The target is a bacterial sulfurtransferase of the TusA family.

Target sequence: MNNQSSNKSKFISDFFIDITTDTCPMTFVKTKIQLEKMQSGQILEVLLNHGEPLKNVPLSAVELGHIILDQYAQEDGKTYRLFIRCA

Starting nanobody (VHH), numbered sequentially along the chain: QVQLVESGGGLVQAGGSLRLSCAASGRTSGLDIMGWFRQAPGKERESVAAIRLSTGRAHYADSVKGRFTISRDNSKNTVYLQMNSLKPEDTAVYYCAAREPPRGGEGRNTIYWGQGTQVTVSS

Folding the sequences together gives this model.
């Protein structure tokens, strides 16, 4: 599946990372590094903790020009899934 | 290796209902999400619905919310798309997709696709 389906497949993402075991600034650094490996239009799913990562990671991605497609809390109330489309 | 086999497509009058099925076979234990996409002639393929297999959490495109329901039967490695109140705009080839995260948990997901099943809604 090429890049053209990325926006239309936001619930079945192309790449996944789990930053729940990382702390600032590594949460953002890992996310940035992964996005730099991706092609425009591909979708990254990020599993992250509530709190500072949930504020900072999406803001940093937008500052770099990427698009936040969705985010939602998981059932544990402590972790979230974040979906980023690579610019 | 995972194979996806769709069934349940066909011709139906507007306002009618269809139920699509997608059975997964092979090494299915690594799948975490299954879903449905559709592609009408001359249009891009678009996501319709998806379900996380572990939790049953479903997501829907705005154009189908309230009319379509995705469900799962993990014992049969099968997902279903119940399509109600069908409109001519729903006419498309419907594809099942399944996602397998990489070994180690991070990186590029593997996405398996079915062959597609035609849904045609006549006025």
């Amino acid at each position: 599946m090429n890049n053209q389906s990325s926006n239309k497949s936001k619930f079945i993402s192309d790449f996944f990372i789990d930053i729940t075991t990382d702390t600032c600034p590594m949460t953002f650094v890992k996310t940035k590094i992964q996005l730099e490996k991706m092609q425009s239009g591909q979708i990254l799913e990020v599993l992250l903790n509530h709190g500072e990562p949930l504020k900072n990671v999406p803001l940093s991605a937008v500052e770099l020009g990427h698009i936040i497609l969705d985010q939602y809390a998981q059932e544990d109330g402590k972790t979230y899934r974040l979906f980023i489309r690579c610019a | 290796q995972v194979q996806l086999v769709e069934s349940g497509g066909g011709l139906v009058q507007a306002g009618g209902s269809l139920r699509l099925s997608c059975a997964a076979s092979g090494r299915t234990s690594g799948l975490d999400i299954m879903g449905w996409f559709r592609q009408a002639p001359g249009k891009e393929r678009e996501s319709v619905a998806a379900i996380r297999l572990s939790t049953g959490r479903a997501h829907y495109a705005d154009s189908v919310k309230g009319r379509f329901t995705i469900s799962r039967d993990n014992s049969k490695n099968t997902v279903y798309l119940q399509m109600n109140s069908l409109k001519p705009e729903d006419t498309a080839v419907y594809y099942c997709a399944a996602r397998e995260p990489p070994r180690g948990g991070e990186g590029r997901n593997t996405i398996y696709w079915g062959q597609g099943t035609q849904v045609t809604v006549s006025s």

All structures and binding outcomes described here are computed, and none comes from an experiment.

## Round 1: Position 99

Arg99 to Tyr — predicted call: far worse. In the starting design, the first incumbent, this CDR3 arginine forms a salt bridge with the target's Glu45, hydrogen-bonds to Ser13 and rests against Ile12, despite lying near the like-charged Arg81. Tyrosine cannot supply the salt bridge, which may explain why the variant has no reliable pose.

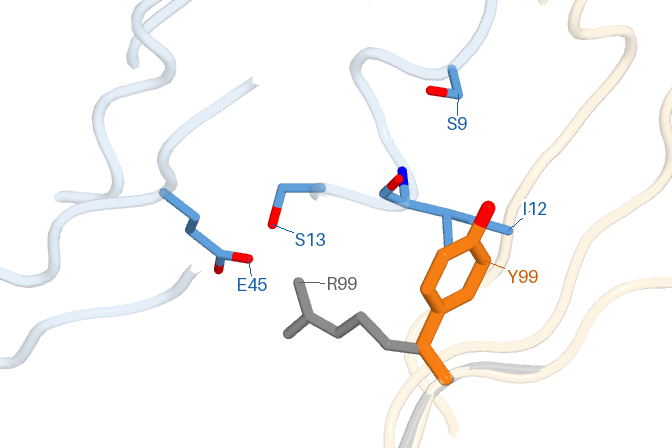
Arg99 to Tyr overlaid on the incumbent's pose near Ile12, Ser13 and Glu45, with the old side chain gray, the new one orange and target residues blue. Throughout, dashed lines are the polar contacts of just the one model drawn; the text goes by what most predictions agree on, which may be fewer bonds.

## Round 2: Positions 57 and 109

Owing to Arg57 to Thr and Asn109 to Pro, the modelled complex weakens greatly. Arg57, in CDR2, lies against the target's Tyr72. Asn109, in CDR3, packs against the target's Asp14 and Phe15, hydrogen-bonds to the Ser13 backbone and pairs backbone to backbone with Asp14. Proline lacks an amide hydrogen and could disrupt that pairing, but the pose is uncertain and neither mutation is isolated.

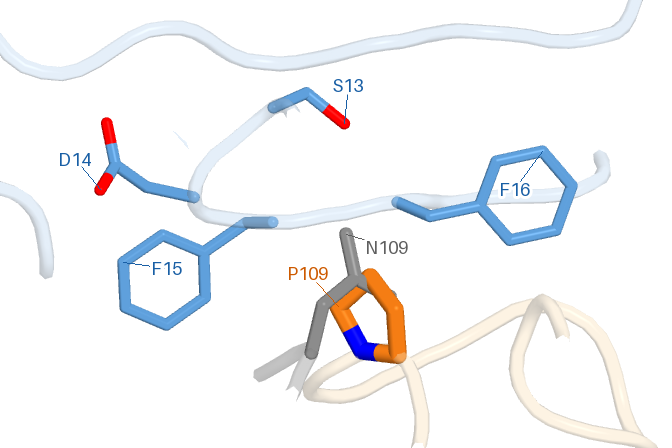
Asn109 to Pro beside target residues Ser13 to Phe16.

## Round 3: Positions 57 and 99

Once Arg57 to Phe and Arg99 to Glu are made, the binder is expected to grip the target far more loosely than the incumbent does. No dependable pose emerges. Glutamate would face the target's Glu45 with a like charge, a plausible source of repulsion, although the replacement beside the target's Tyr72 may also contribute.

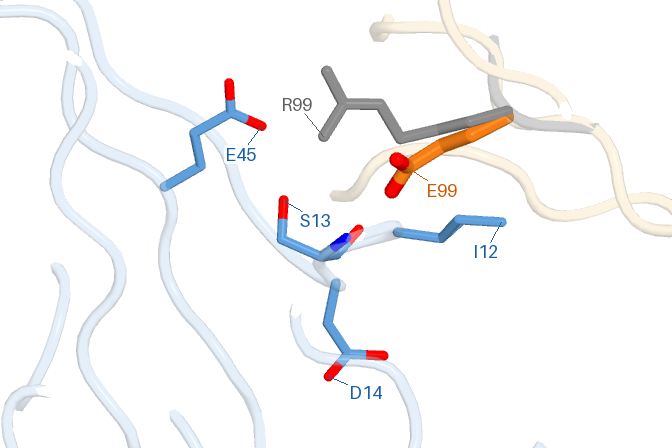
Arg99 to Glu overlaid on the incumbent's pose near the target's Ser13, Asp14 and Glu45.

## Round 4: Position 109

Asn109 to His — predicted call: worse. Histidine can form hydrogen bonds, but its rigid ring may fit poorly where asparagine meets the target's Ser13, Asp14 and Phe15. The model cannot place this variant with confidence, so the explanation is tentative.

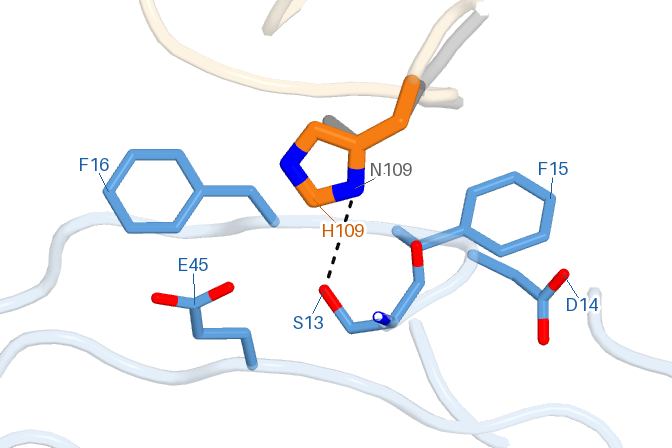
Asn109 to His with target residues Ser13 to Phe16 and Glu45.

## Round 5: Positions 99 and 109

With Arg99 to Ser and Asn109 to Asp, the computed complex weakens sharply and has no well-defined pose. Serine is too short and uncharged to replace the bridge to the target's Glu45, while aspartate brings a negative charge toward its Asp14. Either could account for the loss.

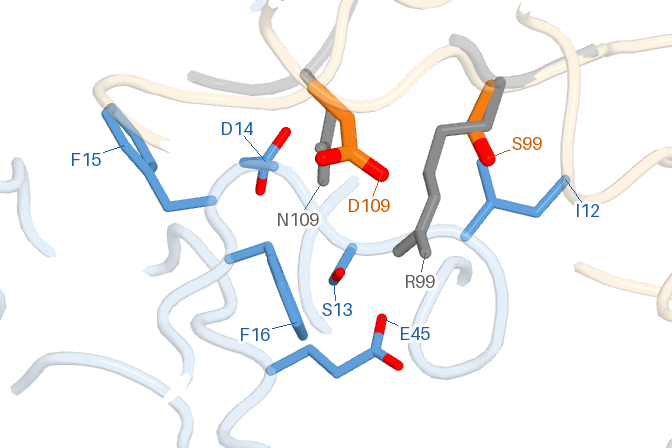
Arg99 to Ser and Asn109 to Asp overlaid on the incumbent's pose near the target's Ser13, Asp14 and Glu45.

## Round 6: Positions 59 and 108

After His59 to Glu and Arg108 to Tyr, the binder is predicted to hold the target much more loosely than the incumbent does. His59, in CDR2, lies against the target's Phe11 and Tyr72, and Arg108, in CDR3, against its Phe15. A carboxylate may suit those aromatic neighbors poorly, but the pose is unresolved and the two effects cannot be separated.

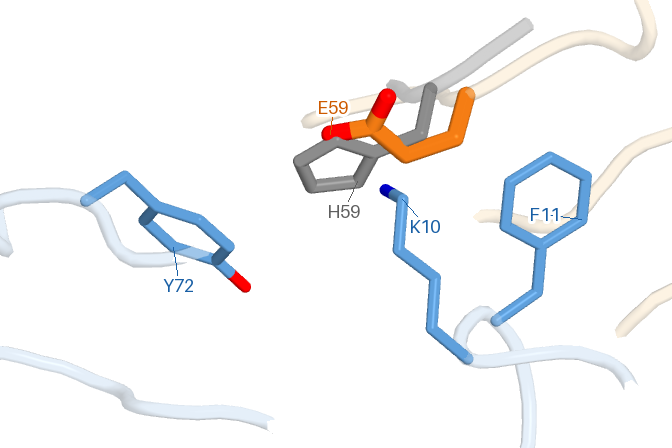
His59 to Glu with the target's Lys10, Phe11 and Tyr72.

## Round 7: Positions 55 and 99

Thr55 to Ile with Arg99 to Tyr — predicted call: worse. Thr55, in CDR2, only grazes the target's Glu75, whereas tyrosine again removes the salt bridge to its Glu45. The decline is smaller than with Tyr99 alone, but since neither variant has a trustworthy pose, this is weak evidence for any benefit from isoleucine.

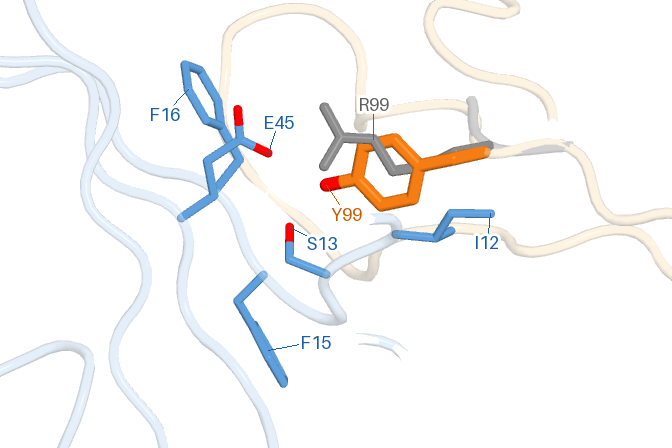
Arg99 to Tyr overlaid on the incumbent's pose near the target's Ile12, Ser13 and Glu45.

## Round 8: Position 107

Owing to Gly107 to Leu, the modelled complex weakens severely. This CDR3 glycine forms a backbone hydrogen bond with Phe16, on a strand of the target. The variant has no convincing pose, perhaps because a side chain crowds this close approach or restricts a conformation that glycine allows.

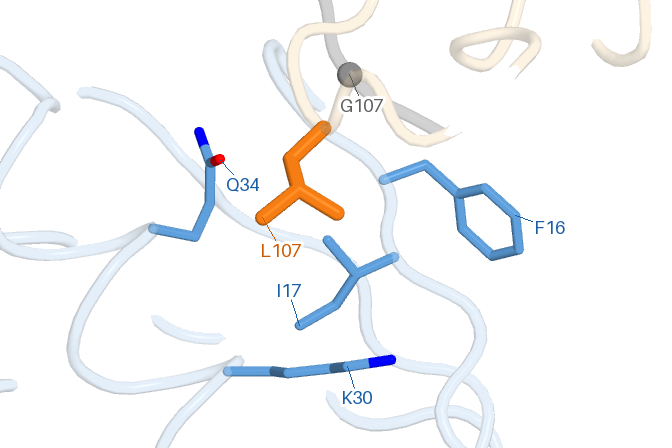
Gly107 to Leu among the target's Phe16, Ile17, Lys30 and Gln34.

## Round 9: Position 59

Once His59 to Leu is made, the binder is expected to grip the target more tightly than the incumbent does. Leucine keeps the contact with the target's Phe11 and gives up Tyr72, suggesting that a nonpolar partner suits the phenyl ring. CDR3 also adjusts: Pro102 meets the target's Phe16, and Gly105 gains a backbone hydrogen bond to Asp18 as Glu106 loses its own. This variant becomes the incumbent.

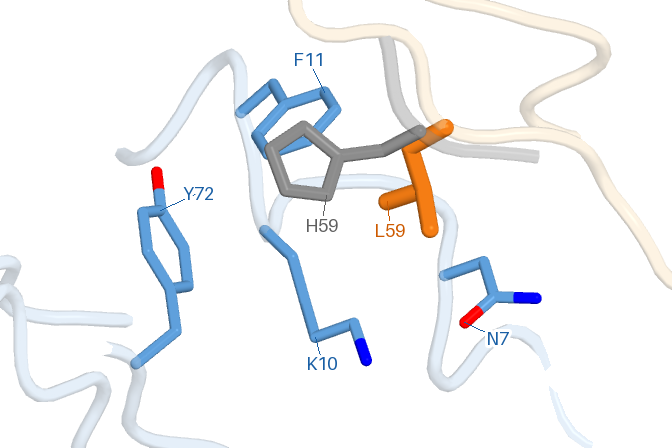
His59 to Leu with the target's Asn7, Lys10, Phe11 and Tyr72.

## Round 10: Position 107

Gly107 to Arg — predicted call: far worse. As with leucine, no reliable pose is found. That two chemically different side chains fare so similarly suggests a need for glycine's small size or flexibility where the loop pairs with the target's Phe16.

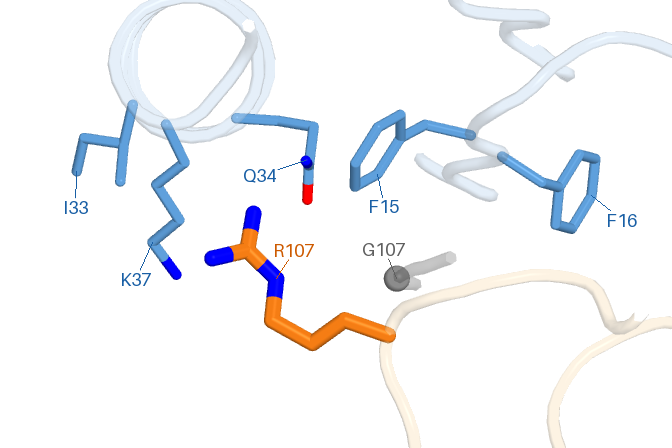
Gly107 to Arg overlaid on the incumbent's pose near the target's Phe16, Ile33, Gln34 and Lys37.

## Round 11: Positions 52 and 109

With Arg52 to Lys and Asn109 to Ser, the computed complex weakens greatly, and its pose is uncertain. Arg52, in CDR2, forms a second salt bridge to the target's Glu45 and lies against Arg81. Lysine keeps the charge but not the flat guanidinium group. Serine shortens a side chain that now hydrogen-bonds to both the backbone and side chain of the target's Ser13.

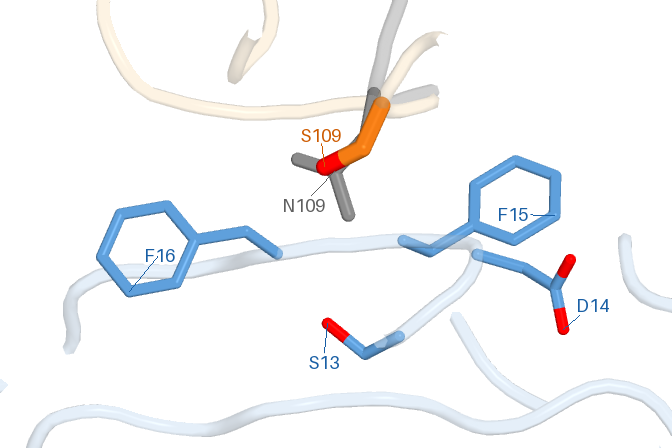
Asn109 to Ser beside target residues Ser13 to Phe16.

## Round 12: Position 109

Once Asn109 to Ser is made alone, the binder is predicted to grip far more loosely than the incumbent does. The backbone bond to the target's Asp14 survives, but the Ser13 hydrogen bonds and the packing against Asp14 and Phe15 disappear. A new contact between the binder's Ala61 and the target's Phe11 does not compensate. Serine seems too small for this site, and it suffices to explain the previous round without implicating Lys52.

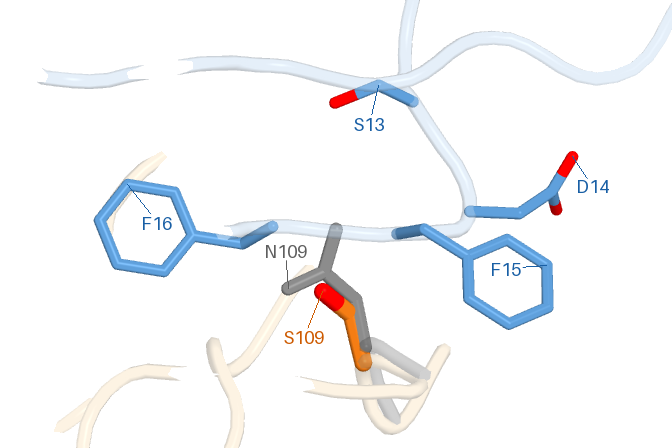
The single mutation Asn109 to Ser with target residues Ser13 to Phe16.

## Round 13: Position 109

Asn109 to Lys — predicted call: far worse. Although the target's Asp14 is adjacent, a positive charge yields no dependable pose. The long, charged side chain may be ill suited to a site where asparagine sits close against the target's backbone and Phe15.

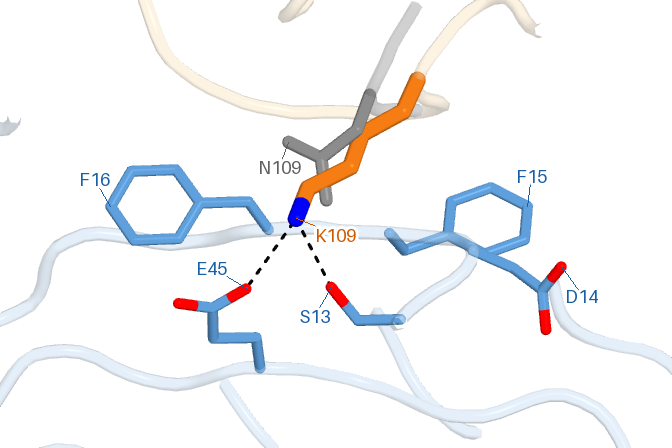
Asn109 to Lys with target residues Ser13 to Phe16 and Glu45.

## Round 14: Position 35

Owing to Gly35 to Asn, the modelled complex weakens. This CDR1 glycine makes only marginal contact with the target's Ile12, and asparagine merely brushes Ile12 and Lys10. The pose shifts and the binder's Ile33 loses its packing against Ile12, so the added amide appears to disturb a nonpolar contact while offering little in return.

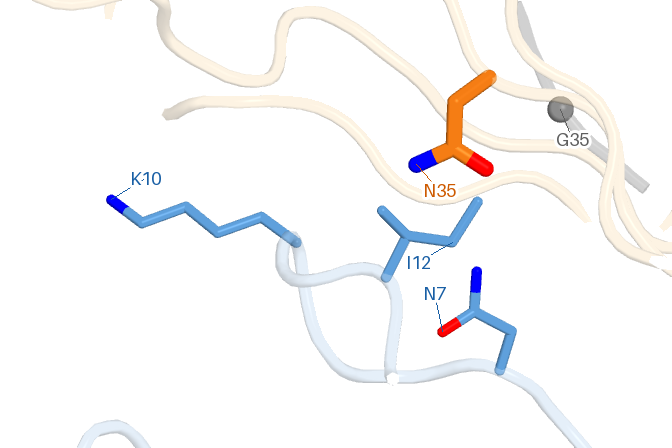
Gly35 to Asn near the target's Asn7, Lys10 and Ile12.

## Round 15: Position 102

After Pro102 to Lys, the binder is expected to hold the target less tightly than the incumbent does. The CDR3 proline rests on the target's Phe16, whereas lysine finds no stable partner. Glu106 gains contacts with the target's Asp18 and a salt bridge to Lys30, but Arg52 loses its bridge to Glu45 and its packing against Arg81. Proline may both cover the aromatic ring and steady the loop.

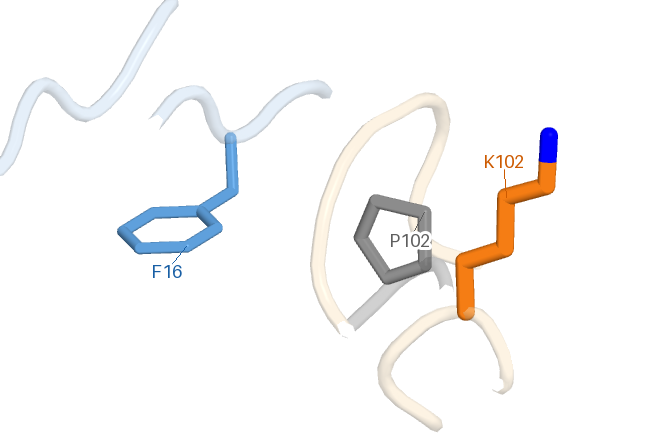
Pro102 to Lys beside the target's Phe16.

## Round 16: Position 35

Gly35 to Gln — predicted call: worse. Glutamine reaches far enough to pack against the target's Ile12, and the binder's Pro101 gains contact with Phe16. These gains do not explain the decline, although burying a polar amide beside a hydrophobic residue could be costly for both glutamine and asparagine.

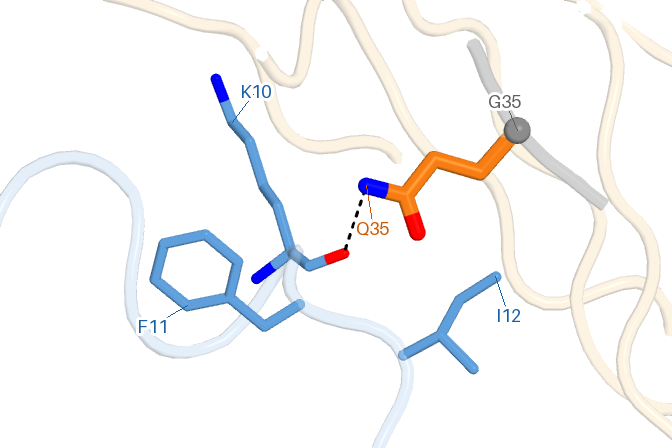
Gly35 to Gln near the target's Lys10, Phe11 and Ile12.

## Round 17: Position 106

Owing to Glu106 to Ile, the computed complex strengthens. Both side chains at this CDR3 position pack against the target's Ile17, but isoleucine offers a hydrophobic surface and removes a negative charge near Asp18. That probably outweighs the lost contact between the binder's Ile33 and the target's Ile12. The new incumbent carries Leu59 and Ile106.

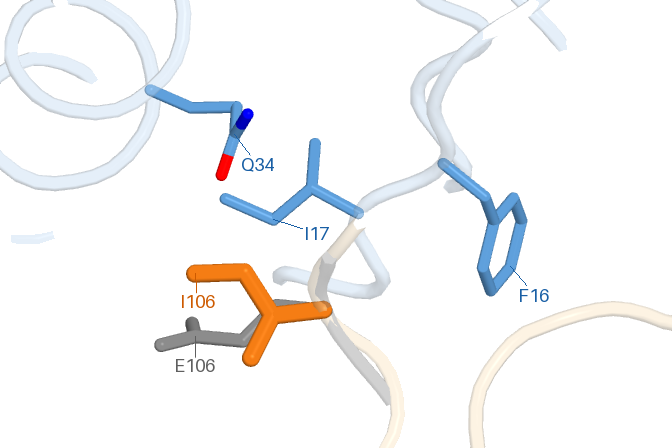
Glu106 to Ile with the target's Phe16, Ile17 and Gln34.

## Round 18: Position 109

Once Asn109 to Asp is made, the binder is predicted to grip far more loosely than the incumbent does, with no reliable pose. Aspartate has nearly the shape of asparagine, so charge is the likely problem: it places a carboxylate beside the target's Asp14, where a neutral amide had bonded to the Ser13 backbone.

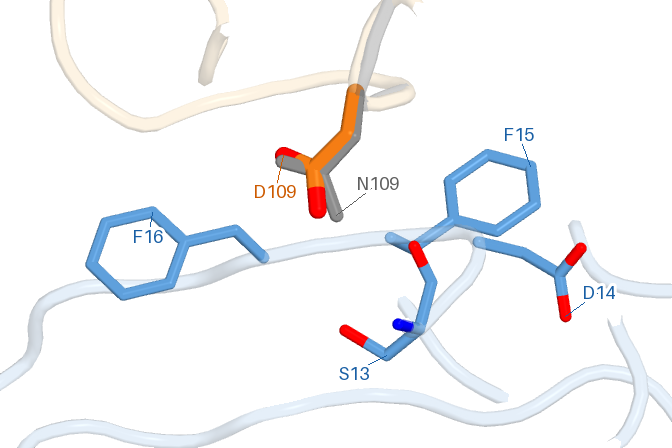
Asn109 to Asp overlaid on the incumbent's pose beside target residues Ser13 to Phe16.

## Round 19: Positions 101 and 109

Pro101 to Leu with Asn109 to Ile — predicted call: better. Leu101, in CDR3, rests on the target's Phe16 as proline did. Ile109 gives up the hydrogen bond to Ser13, keeps the backbone bond to Asp14 and packs along the whole stretch from Ser13 to Phe16. Broader nonpolar packing may thus substitute for a polar contact, though neither mutation is tested alone.

The pose also shifts. The binder's Ile33 and Phe37 move onto the target's Phe11, with Phe37 leaving Ile12. Ser47 and Ala50 leave Phe11, and Ser47 hydrogen-bonds to the target's Asn7. Both mutations are kept.

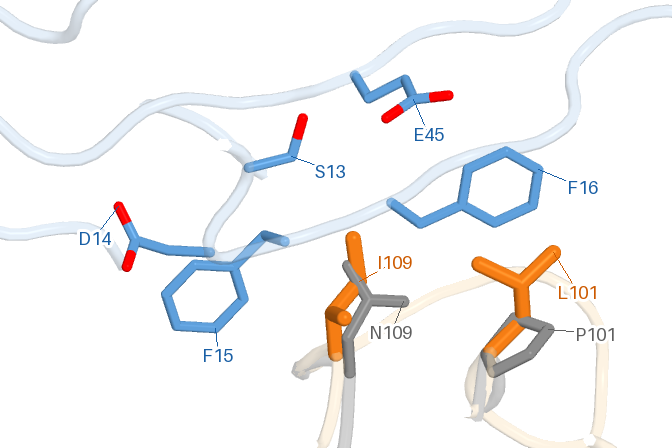
Pro101 to Leu and Asn109 to Ile with target residues Ser13 to Phe16 and Glu45.

## What the predictions favor

The best design combines His59 to Leu, Pro101 to Leu, Glu106 to Ile and Asn109 to Ile. It is predicted to bind far better than the starting nanobody, and its interface is modelled with confidence.

Final sequence: QVQLVESGGGLVQAGGSLRLSCAASGRTSGLDIMGWFRQAPGKERESVAAIRLSTGRALYADSVKGRFTISRDNSKNTVYLQMNSLKPEDTAVYYCAARELPRGGIGRITIYWGQGTQVTVSS

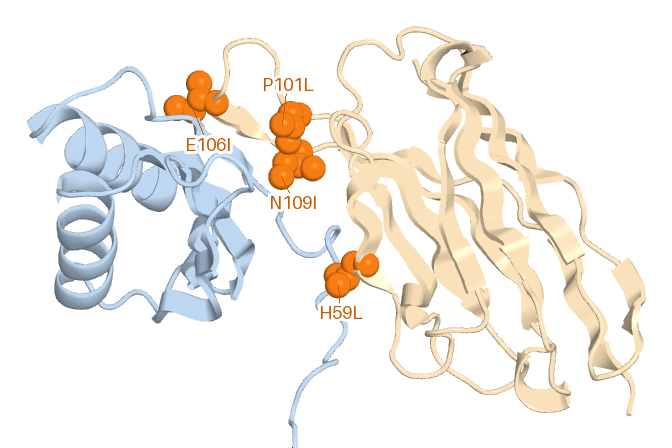
The whole final complex, with the target pale blue, the binder pale orange and side chains that differ from the start as orange spheres.

The predictions favor a CDR3 that runs along the target from Ser13 to Asp18, with backbone hydrogen bonds from Ile109 to Asp14, Gly107 to Phe16 and Gly105 to Asp18. Mostly nonpolar side chains cover this stretch: Leu101 and Pro102 on the target's Phe16, Ile106 on Ile17, and Ile109 with Arg108 on Phe15. Position 109 appears to need a neutral, medium-sized side chain, either asparagine or, alongside Leu101, isoleucine.

The target's Phe11 forms a second hydrophobic center, surrounded by the binder's Ile33, Phe37, Ala97, Arg99 and Ile111. Leucine is favored at binder position 59, although it finally lies against the target's Lys10, so the details of this region are less certain. Arg99 keeps its salt bridge to the target's Glu45 in the final model, whereas Arg52 does not, and every variant that replaces Arg99 is predicted to bind worse.

The models therefore argue against removing Arg99, adding a bulky side chain at binder position 107, placing an amide at 35 or lysine at 102, and using serine, histidine or a charged residue at 109.